Q: The target is a prophage regulatory protein from an unclassified Nitrosomonas: MSLSTAVTPQHHQHTQPSERLLTIAEVAASVGFKSSSIYLKIQQGTFPKPLKIGTASRWRESEVQAWIKKQIQGGA

The starting antibody Fv, numbered sequentially along each chain, is: VH: EVQLVESGGGLVQPGGSLRLSCAASGFTLYGLAFHWVRQAPGKGLEWVASIDTILSDTSYADSVKGRFTISADTSKNTAYLQMNSLRAEDTAVYYCARDVVDDDDDDYTLPYYWGQGTLVTVSS VL: DIQMTQSPSSLSASVGDRVTITCRASQSIDDGLAWYQQKPGKAPKLLIYSVSTLESGVPSRFSGSRSGTDFTLTISSLQPEDFATYYCQQNYDYPLTFGQGTKVEIK

Structure prediction before any mutation:
């Protein structure tokens, strides 16, 4: 009986990505569209809505990156 | 060129109602906030209400909360202010103002473009 | 609510003078500060947003600055067309609030 044949997945606890809140300018730069196109996509339900902090709109970087990944991988 | 045209002002008795309209033109539309700001004769500027057209969130000054309702029809690029239970202290020029969409680092909504205002007079 | 305390309420100055107008916010407002100019019988006009960013077409004699919660509008060399009332406004959080205004009169 081999007692060590399984490779135990390592949890990389020291590599925890920080969530970032992006401005509209940072979102536009990340996705390669102008702000007006981003707002149109939000209206159409095809881009994540922002959250509000006071009067400012902010996007979670993780949601923006997930959207980018979906576009790259050919998801409709 | 951006233009904002307010309409619907006039003379009304206390307790009456008016509906103001603000038609915007000369720009692309969705994702913009609209603001109403008023100025009583000889007085300073007072913010009244705003609507965020992405989230459909509304905000009101305490002085008008429960009496005024801001709304928008984004397909017509038009904002409205329904004013009920009007009082003498609501007498003012009412300005419509609109935010701007750009890619600059300015993140905070603000009254960027202004109309020329419509006068509301509440008097017996 | 964020209060904006603007001073002075009025001032008189000569053409060519350097004019400063100040606003103090009752709490931190980050970069959420704008300045407006209003001439009699006219709508307000945006001069400066985000503390120091000049709106397109605004003369370079206008500038804005911040020290903590104190904000300053400066007109480096006053011109006859600068006769107006000036308002600061915080747009960091609702309710949006204005200073009470500063009337600038030209001697």
């Amino acid at each position: 009986m081999s007692l060590s044949t399984a490779v135990t997945p390592q949890h990389h606890q020291h590599t925890q990505p920080s969530e970032r809140l992006l401005t509209i300018a940072e979102v536009a730069a990340s996705v390669g569209f102008k702000s007006s196109s981003i707002y149109l996509k939000i209206q159409q339900g095809t881009f994540p809505k922002p959250l509000k902090i006071g009067t400012a709109s902010r996007w979670r970087e993780s949601e923006v990156q997930a959207w980018i990944k979906k576009q790259i991988q050919g998801g409709a | 060129e951006v233009q904002l045209v307010e309409s619907g002002g006039g003379l009304v008795q206390p307790g009456g109602s008016l509906r103001l309209s603000c038609a915007a033109s000369g720009f692309t539309l969705y994702g913009l906030a609209f603001h109403w700001v008023r100025q009583a004769p000889g007085k300073g500027l007072e913010w009244v209400a705003s609507i965020d057209t992405i989230l459909s969130d509304t905000s009101y000054a305490d002085s008008v909360k429960g009496r005024f309702t801001i709304s928008a029809d984004t397909s017509k690029n038009t904002a409205y202010l329904q004013m009920n239970s009007l009082r003498a202290e609501d007498t003012a020029v009412y300005y419509c103002a609109r935010d701007v969409v750009d890619d600059d680092d300015d993140d905070y909504t603000l009254p960027y473009y202004w109309g020329q205002g419509t006068l509301v007079t509440v008097s017996s | 609510d964020i209060q904006m305390t603007q001073s002075p309420s009025s001032l008189s100055a000569s053409v060519g003078d350097r004019v400063t107008i100040t606003c103090r916010a009752s709490q931190s407002i980050d970069d959420g500060l704008a300045w407006y100019q209003q001439k009699p019988g006219k709508a307000p006009k945006l001069l400066i947003y985000s503390v120091s960013t000049l709106e397109s077409g605004v003369p370079s004699r206008f500038s804005g600055s911040r020290s903590g919660t104190d904000f300053t509008l400066t007109i480096s060399s006053l011109q006859p067309e600068d006769f107006a009332t000036y308002y600061c406004q915080q747009n960091y959080d609702y309710p949006l609030t204005f200073g009470q205004g500063t009337k600038v009169e030209i001697k």

A: All structures and changes in binding described here are predicted, not measured.

Q: Does VH D52W + VH I54M + VL Y94Q cost us any binding?

A: Yes, predicted binding falls. In the starting design, VH D52 forms a salt bridge with target K52, VH I54 rests against target Y39 and I42, and VL Y94 touches target T55. The mutant cannot be placed reliably. Tryptophan cannot preserve the charge pair, but any of the substitutions could be responsible.

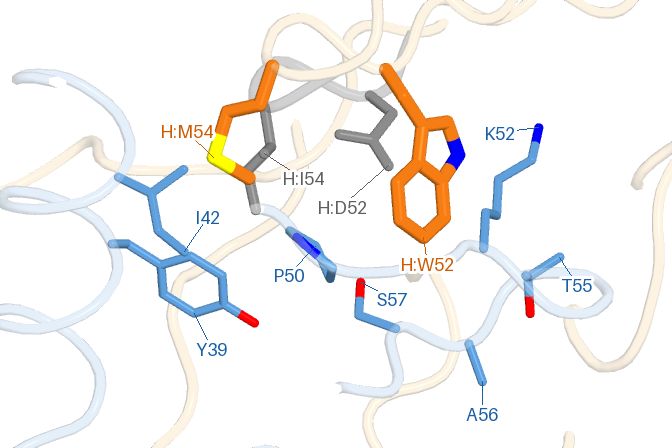
VH I54M and D52W are shown near target Y39, I42 and K52, with old side chains gray, new ones orange and target residues blue. In every panel, a dashed line is a polar contact in that particular model; the discussion ignores those that don't recur across predictions.

Q: Would VH L55I be preferred over the current lead?

A: No, they are predicted to bind about equally. In CDR-H2, leucine lies against target K49 and K52, while isoleucine reaches only K52. Either can plausibly nestle against a lysine's hydrocarbon stem. The lead stays.

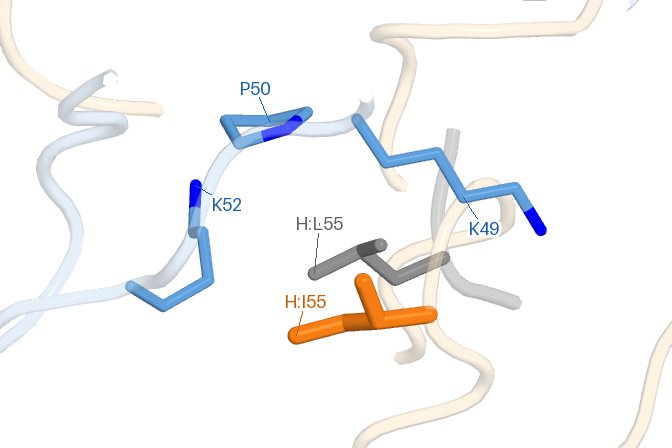
VH L55I is shown with target K49, P50 and K52.

Q: How does predicted affinity change with VL Y92T + VL D93W?

A: It falls. In the lead's CDR-L3, the Y92 backbone hydrogen-bonds to target T55, and D93 touches target G54. A branched threonine or bulky tryptophan might disturb this close approach, but the mutant's placement is too uncertain to tell.

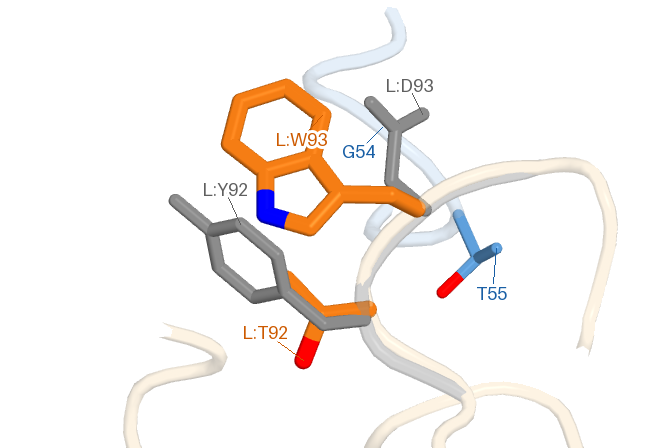
VL Y92T and D93W are overlaid on the earlier pose beside target G54 and T55.

Q: Is there a binding cost to VH I54D?

A: No, predicted binding holds, and the lead is unchanged. Aspartate leaves target Y39 and I42 for target K49. VH L55 loses both target lysines, while VH D57 picks up K52. An acidic loop beside basic residues may compensate for the lost hydrophobic contact.

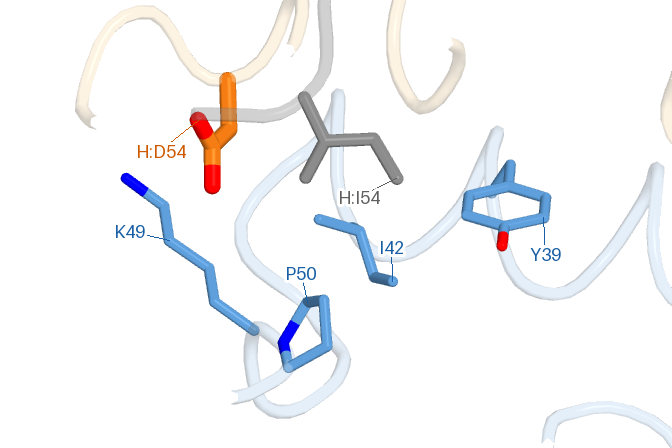
VH I54D is shown with target Y39, I42, K49 and P50.

Q: Would VL Y92F + VL Y94V be favored over the lead?

A: No, the lead is predicted to bind better. Both tyrosines meet target T55, Y92 through its backbone and Y94 by packing. The mutant drops both hydroxyls and one ring, and has no dependable binding geometry, so the cause is unresolved.

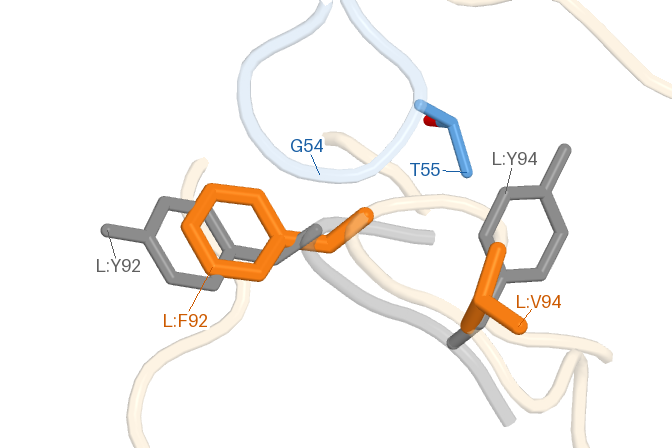
VL Y92F and Y94V are shown near target G54 and T55.

Q: Describe the effect of VH G31R on predicted affinity.

A: It holds roughly steady, so the substitution is not kept. This CDR-H1 glycine only grazes target Y39, and arginine finds no lasting partner. VH V101 also loses contact with target S35, apparently at little cost.

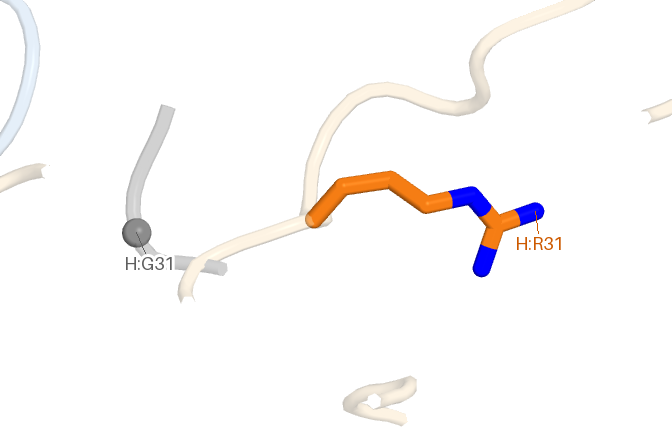
VH G31R is shown with the old binder overlaid on the new pose and no target residue close enough to draw.

Q: Do we give up any binding with VL L96Y?

A: Yes, modelled binding weakens. The CDR-L3 leucine just brushes target T55. A larger tyrosine may crowd that spot, though no reliable pose emerges to confirm this.

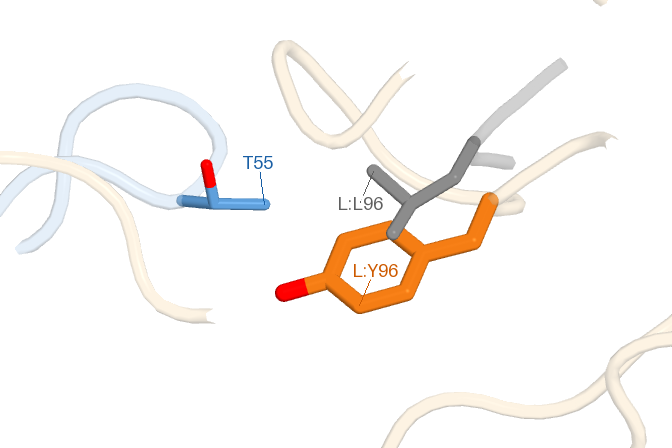
VL L96Y is shown beside target T55.

Q: Would VH P111L be preferred for engaging the target?

A: Yes, it is predicted to bind better and becomes the current lead. Neither side chain at this CDR-H3 position keeps contact with the target. Elsewhere, VH I54 gains target K49 and VH D105 gains target A25, while VH D103 loses a hydrogen bond to target S35. Removing proline's backbone constraint may let the loop settle differently.

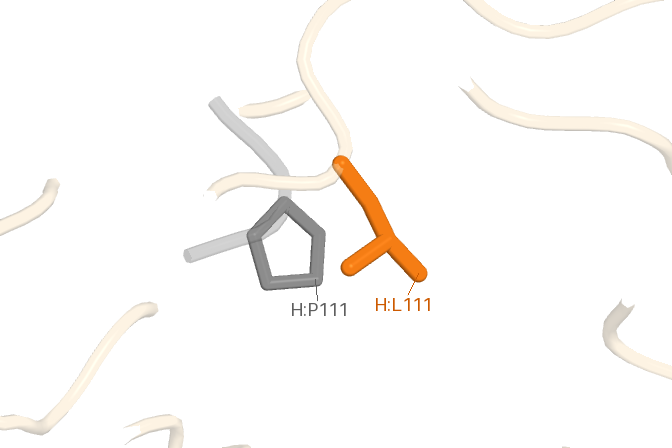
VH P111L is shown with no target residue close enough to draw.

Q: What happens to predicted affinity with VH L32F + VH T109G?

A: It drops sharply. In the lead, VH L32 leans against target Y39, and VH T109 both touches target T55 and hydrogen-bonds to it through its backbone. The mutant has no trustworthy pose. Phenylalanine could crowd the tyrosine, or glycine could loosen CDR-H3.

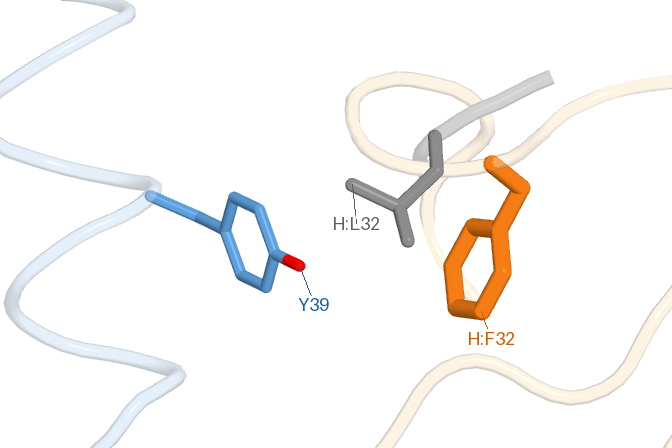
VH L32F is shown beside target Y39.

Q: Does VH L29S + VH L55I + VL N91D cost us binding?

A: No, predicted binding improves, and all three enter the lead. VH 29 stays off the interface, VH I55 adds target P50 to the K49 and K52 contacts, and VL D91 keeps the backbone hydrogen bond to target T55.

CDR-H3 also shifts. VH D106 takes over target A25 from VH D105 and hydrogen-bonds to target S35, VH Y108 moves from target A56 to Y39, and VH D107 loses its salt bridge with target R58. L55I alone was neutral earlier, and no single substitution can be credited here.

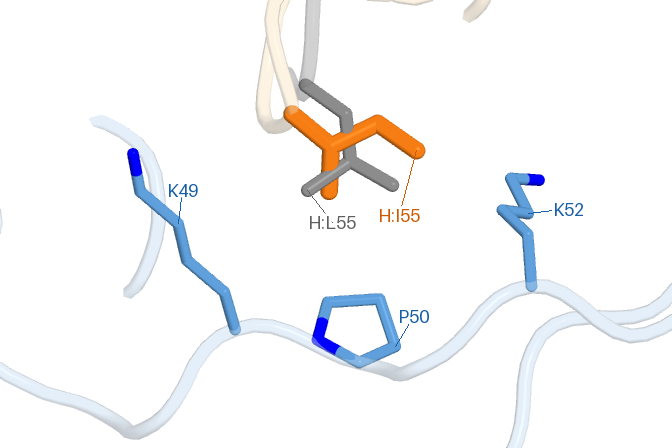
VH L55I is shown alongside target K49, P50 and K52.

Q: Would VH G31A + VH I54L be chosen over the current lead?

A: No, the lead is predicted to bind far better. Its VH G31 backbone now hydrogen-bonds to target Q43, a bond that alanine loses. VH L54 keeps target Y39 and I42 and adds Q43, but gives up the backbone hydrogen bond to target K49. VH Y30 gains target Y39, while VH V101, D106 and Y108 lose interactions with target S36, S35 and Y39, respectively. Either substitution might drive this rearrangement.

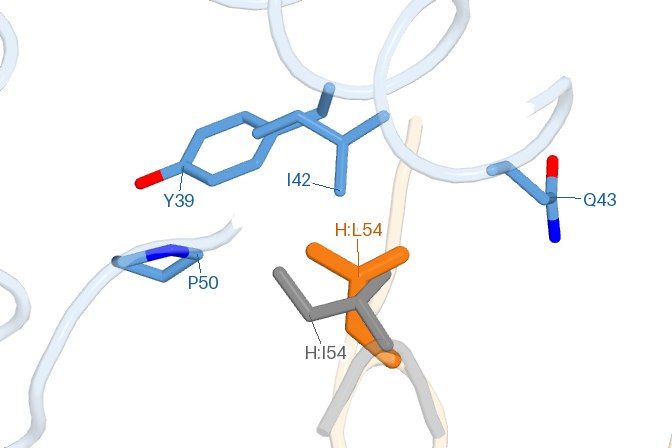
VH I54L is shown with target Y39, I42, Q43 and P50.

Q: Describe the predicted affinity change from VH I55K + VH D103S.

A: It falls steeply, and the mutant's placement is uncertain. In the lead, VH I55 sits against target K49, P50 and K52, where another lysine could be repelled. VH D103 touches target K34 and hydrogen-bonds to the target's S35 and S36 backbone and S36 side chain. Serine, shorter and uncharged, probably cannot reproduce that network. Either change could explain the drop.

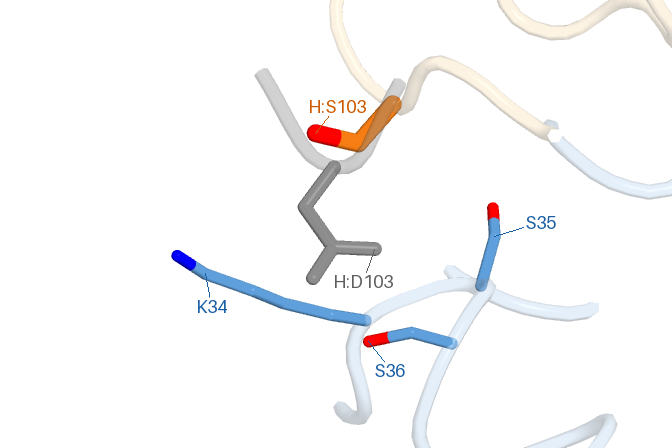
VH D103S is shown with target K34, S35 and S36.

Q: Is any binding sacrificed with VH Y30H + VL Y94L?

A: Yes, predicted binding declines. VH Y30 rests against target L40, whereas histidine only skims target Y39, L40 and Q43. VL L94 still touches target T55. The smaller, more polar histidine may cover L40 less well, but its effect is not isolated.

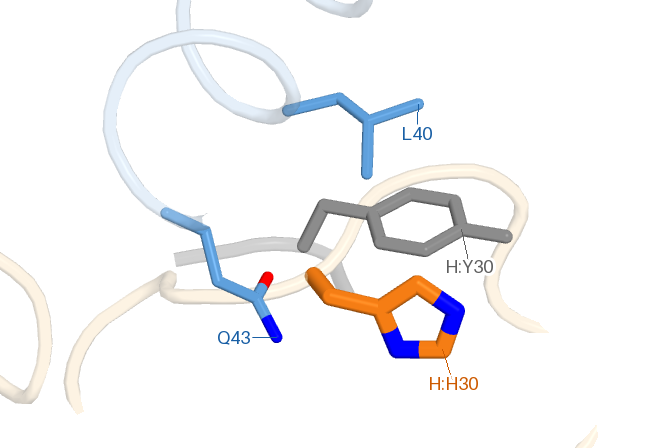
VH Y30H is shown near target L40 and Q43.

Q: Would VH F27L + VH D103L + VL Y92R be preferred over the lead?

A: No, it is predicted to bind far worse. VH 27 stays off the interface, and VL R92 retains the backbone hydrogen bonds to target T55. VH L103, however, loses aspartate's whole network with target K34, S35 and S36. VH V101 and D106 also lose contacts, while VH I54 gains target Q43. A nonpolar side chain facing this polar patch is the likeliest cause, though unproven.

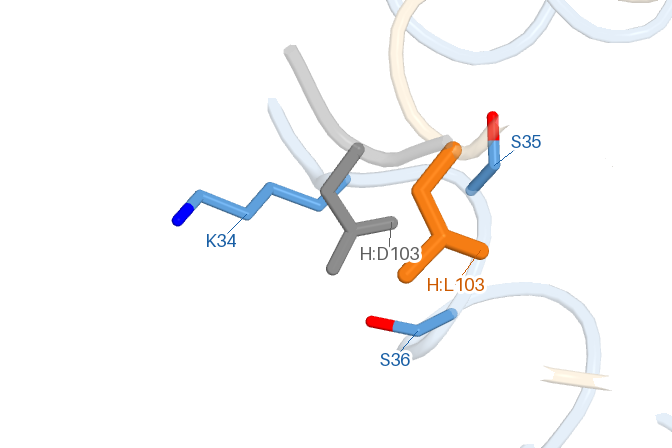
VH D103L is shown with target K34, S35 and S36.

Q: How does predicted affinity respond to VH A33P + VH I54L?

A: It rises, and both substitutions are kept. VH 33 has no lasting target contact before or after. VH L54 again trades the backbone bond to target K49 for contact with target Q43, keeping Y39 and I42, and VL D93 gains target G54. Since I54L fared badly alongside G31A, context seems decisive: alanine may have caused that loss, or proline may shape CDR-H1 favorably here.

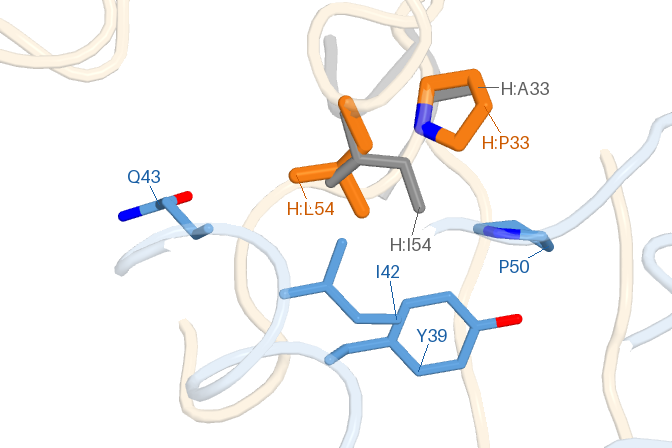
VH I54L and A33P are shown with target Y39, I42, Q43 and P50.

Q: Which design is best overall?

A: The one carrying VH L29S + A33P + I54L + L55I + P111L and VL N91D. It is predicted to bind far better than the start, with moderate confidence in its interface: VH: EVQLVESGGGLVQPGGSLRLSCAASGFTSYGLPFHWVRQAPGKGLEWVASIDTLISDTSYADSVKGRFTISADTSKNTAYLQMNSLRAEDTAVYYCARDVVDDDDDDYTLLYYWGQGTLVTVSS VL: DIQMTQSPSSLSASVGDRVTITCRASQSIDDGLAWYQQKPGKAPKLLIYSVSTLESGVPSRFSGSRSGTDFTLTISSLQPEDFATYYCQQDYDYPLTFGQGTKVEIK

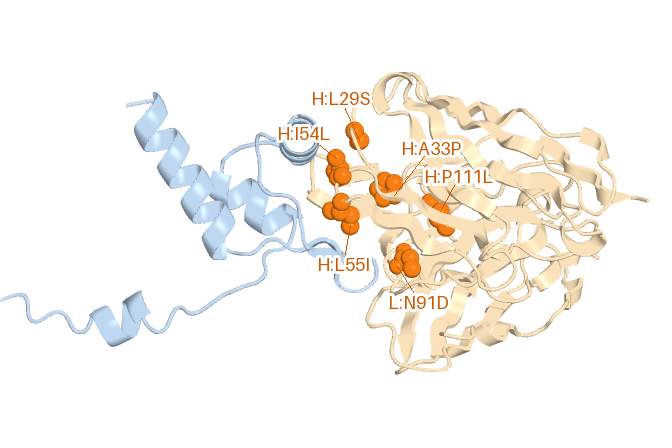
The final complex is shown with the target pale blue, the binder pale orange and side chains differing from the start as orange spheres.

Q: What does this target want from a binder?

A: The predictions favor hydrophobic cover for the target's helical Y39 and I42: VH L54 reaches both, and VH L32, V101 and Y108 surround Y39. Aspartate at VH 54 was nevertheless tolerated early on. They favor acidic side chains at VH 52, opposite target K52, and at VH 103 and 106, around target S35 and S36, plus an aliphatic residue at VH 55 against target P50 and K52.

Backbone hydrogen bonds run from VH G31 to target Q43 and from VL D91 and Y92 to target T55, which VH L110 and VL Y94 also touch. Loop positions without direct contact, such as VH 111, are worth exploring.

The predictions disfavor tyrosine at VL 96. Less certainly, because these changes came in combinations, they argue against replacing VH D52, VH D103 or VL Y94, putting lysine at VH 55, or replacing VH G31 once it bonds to target Q43.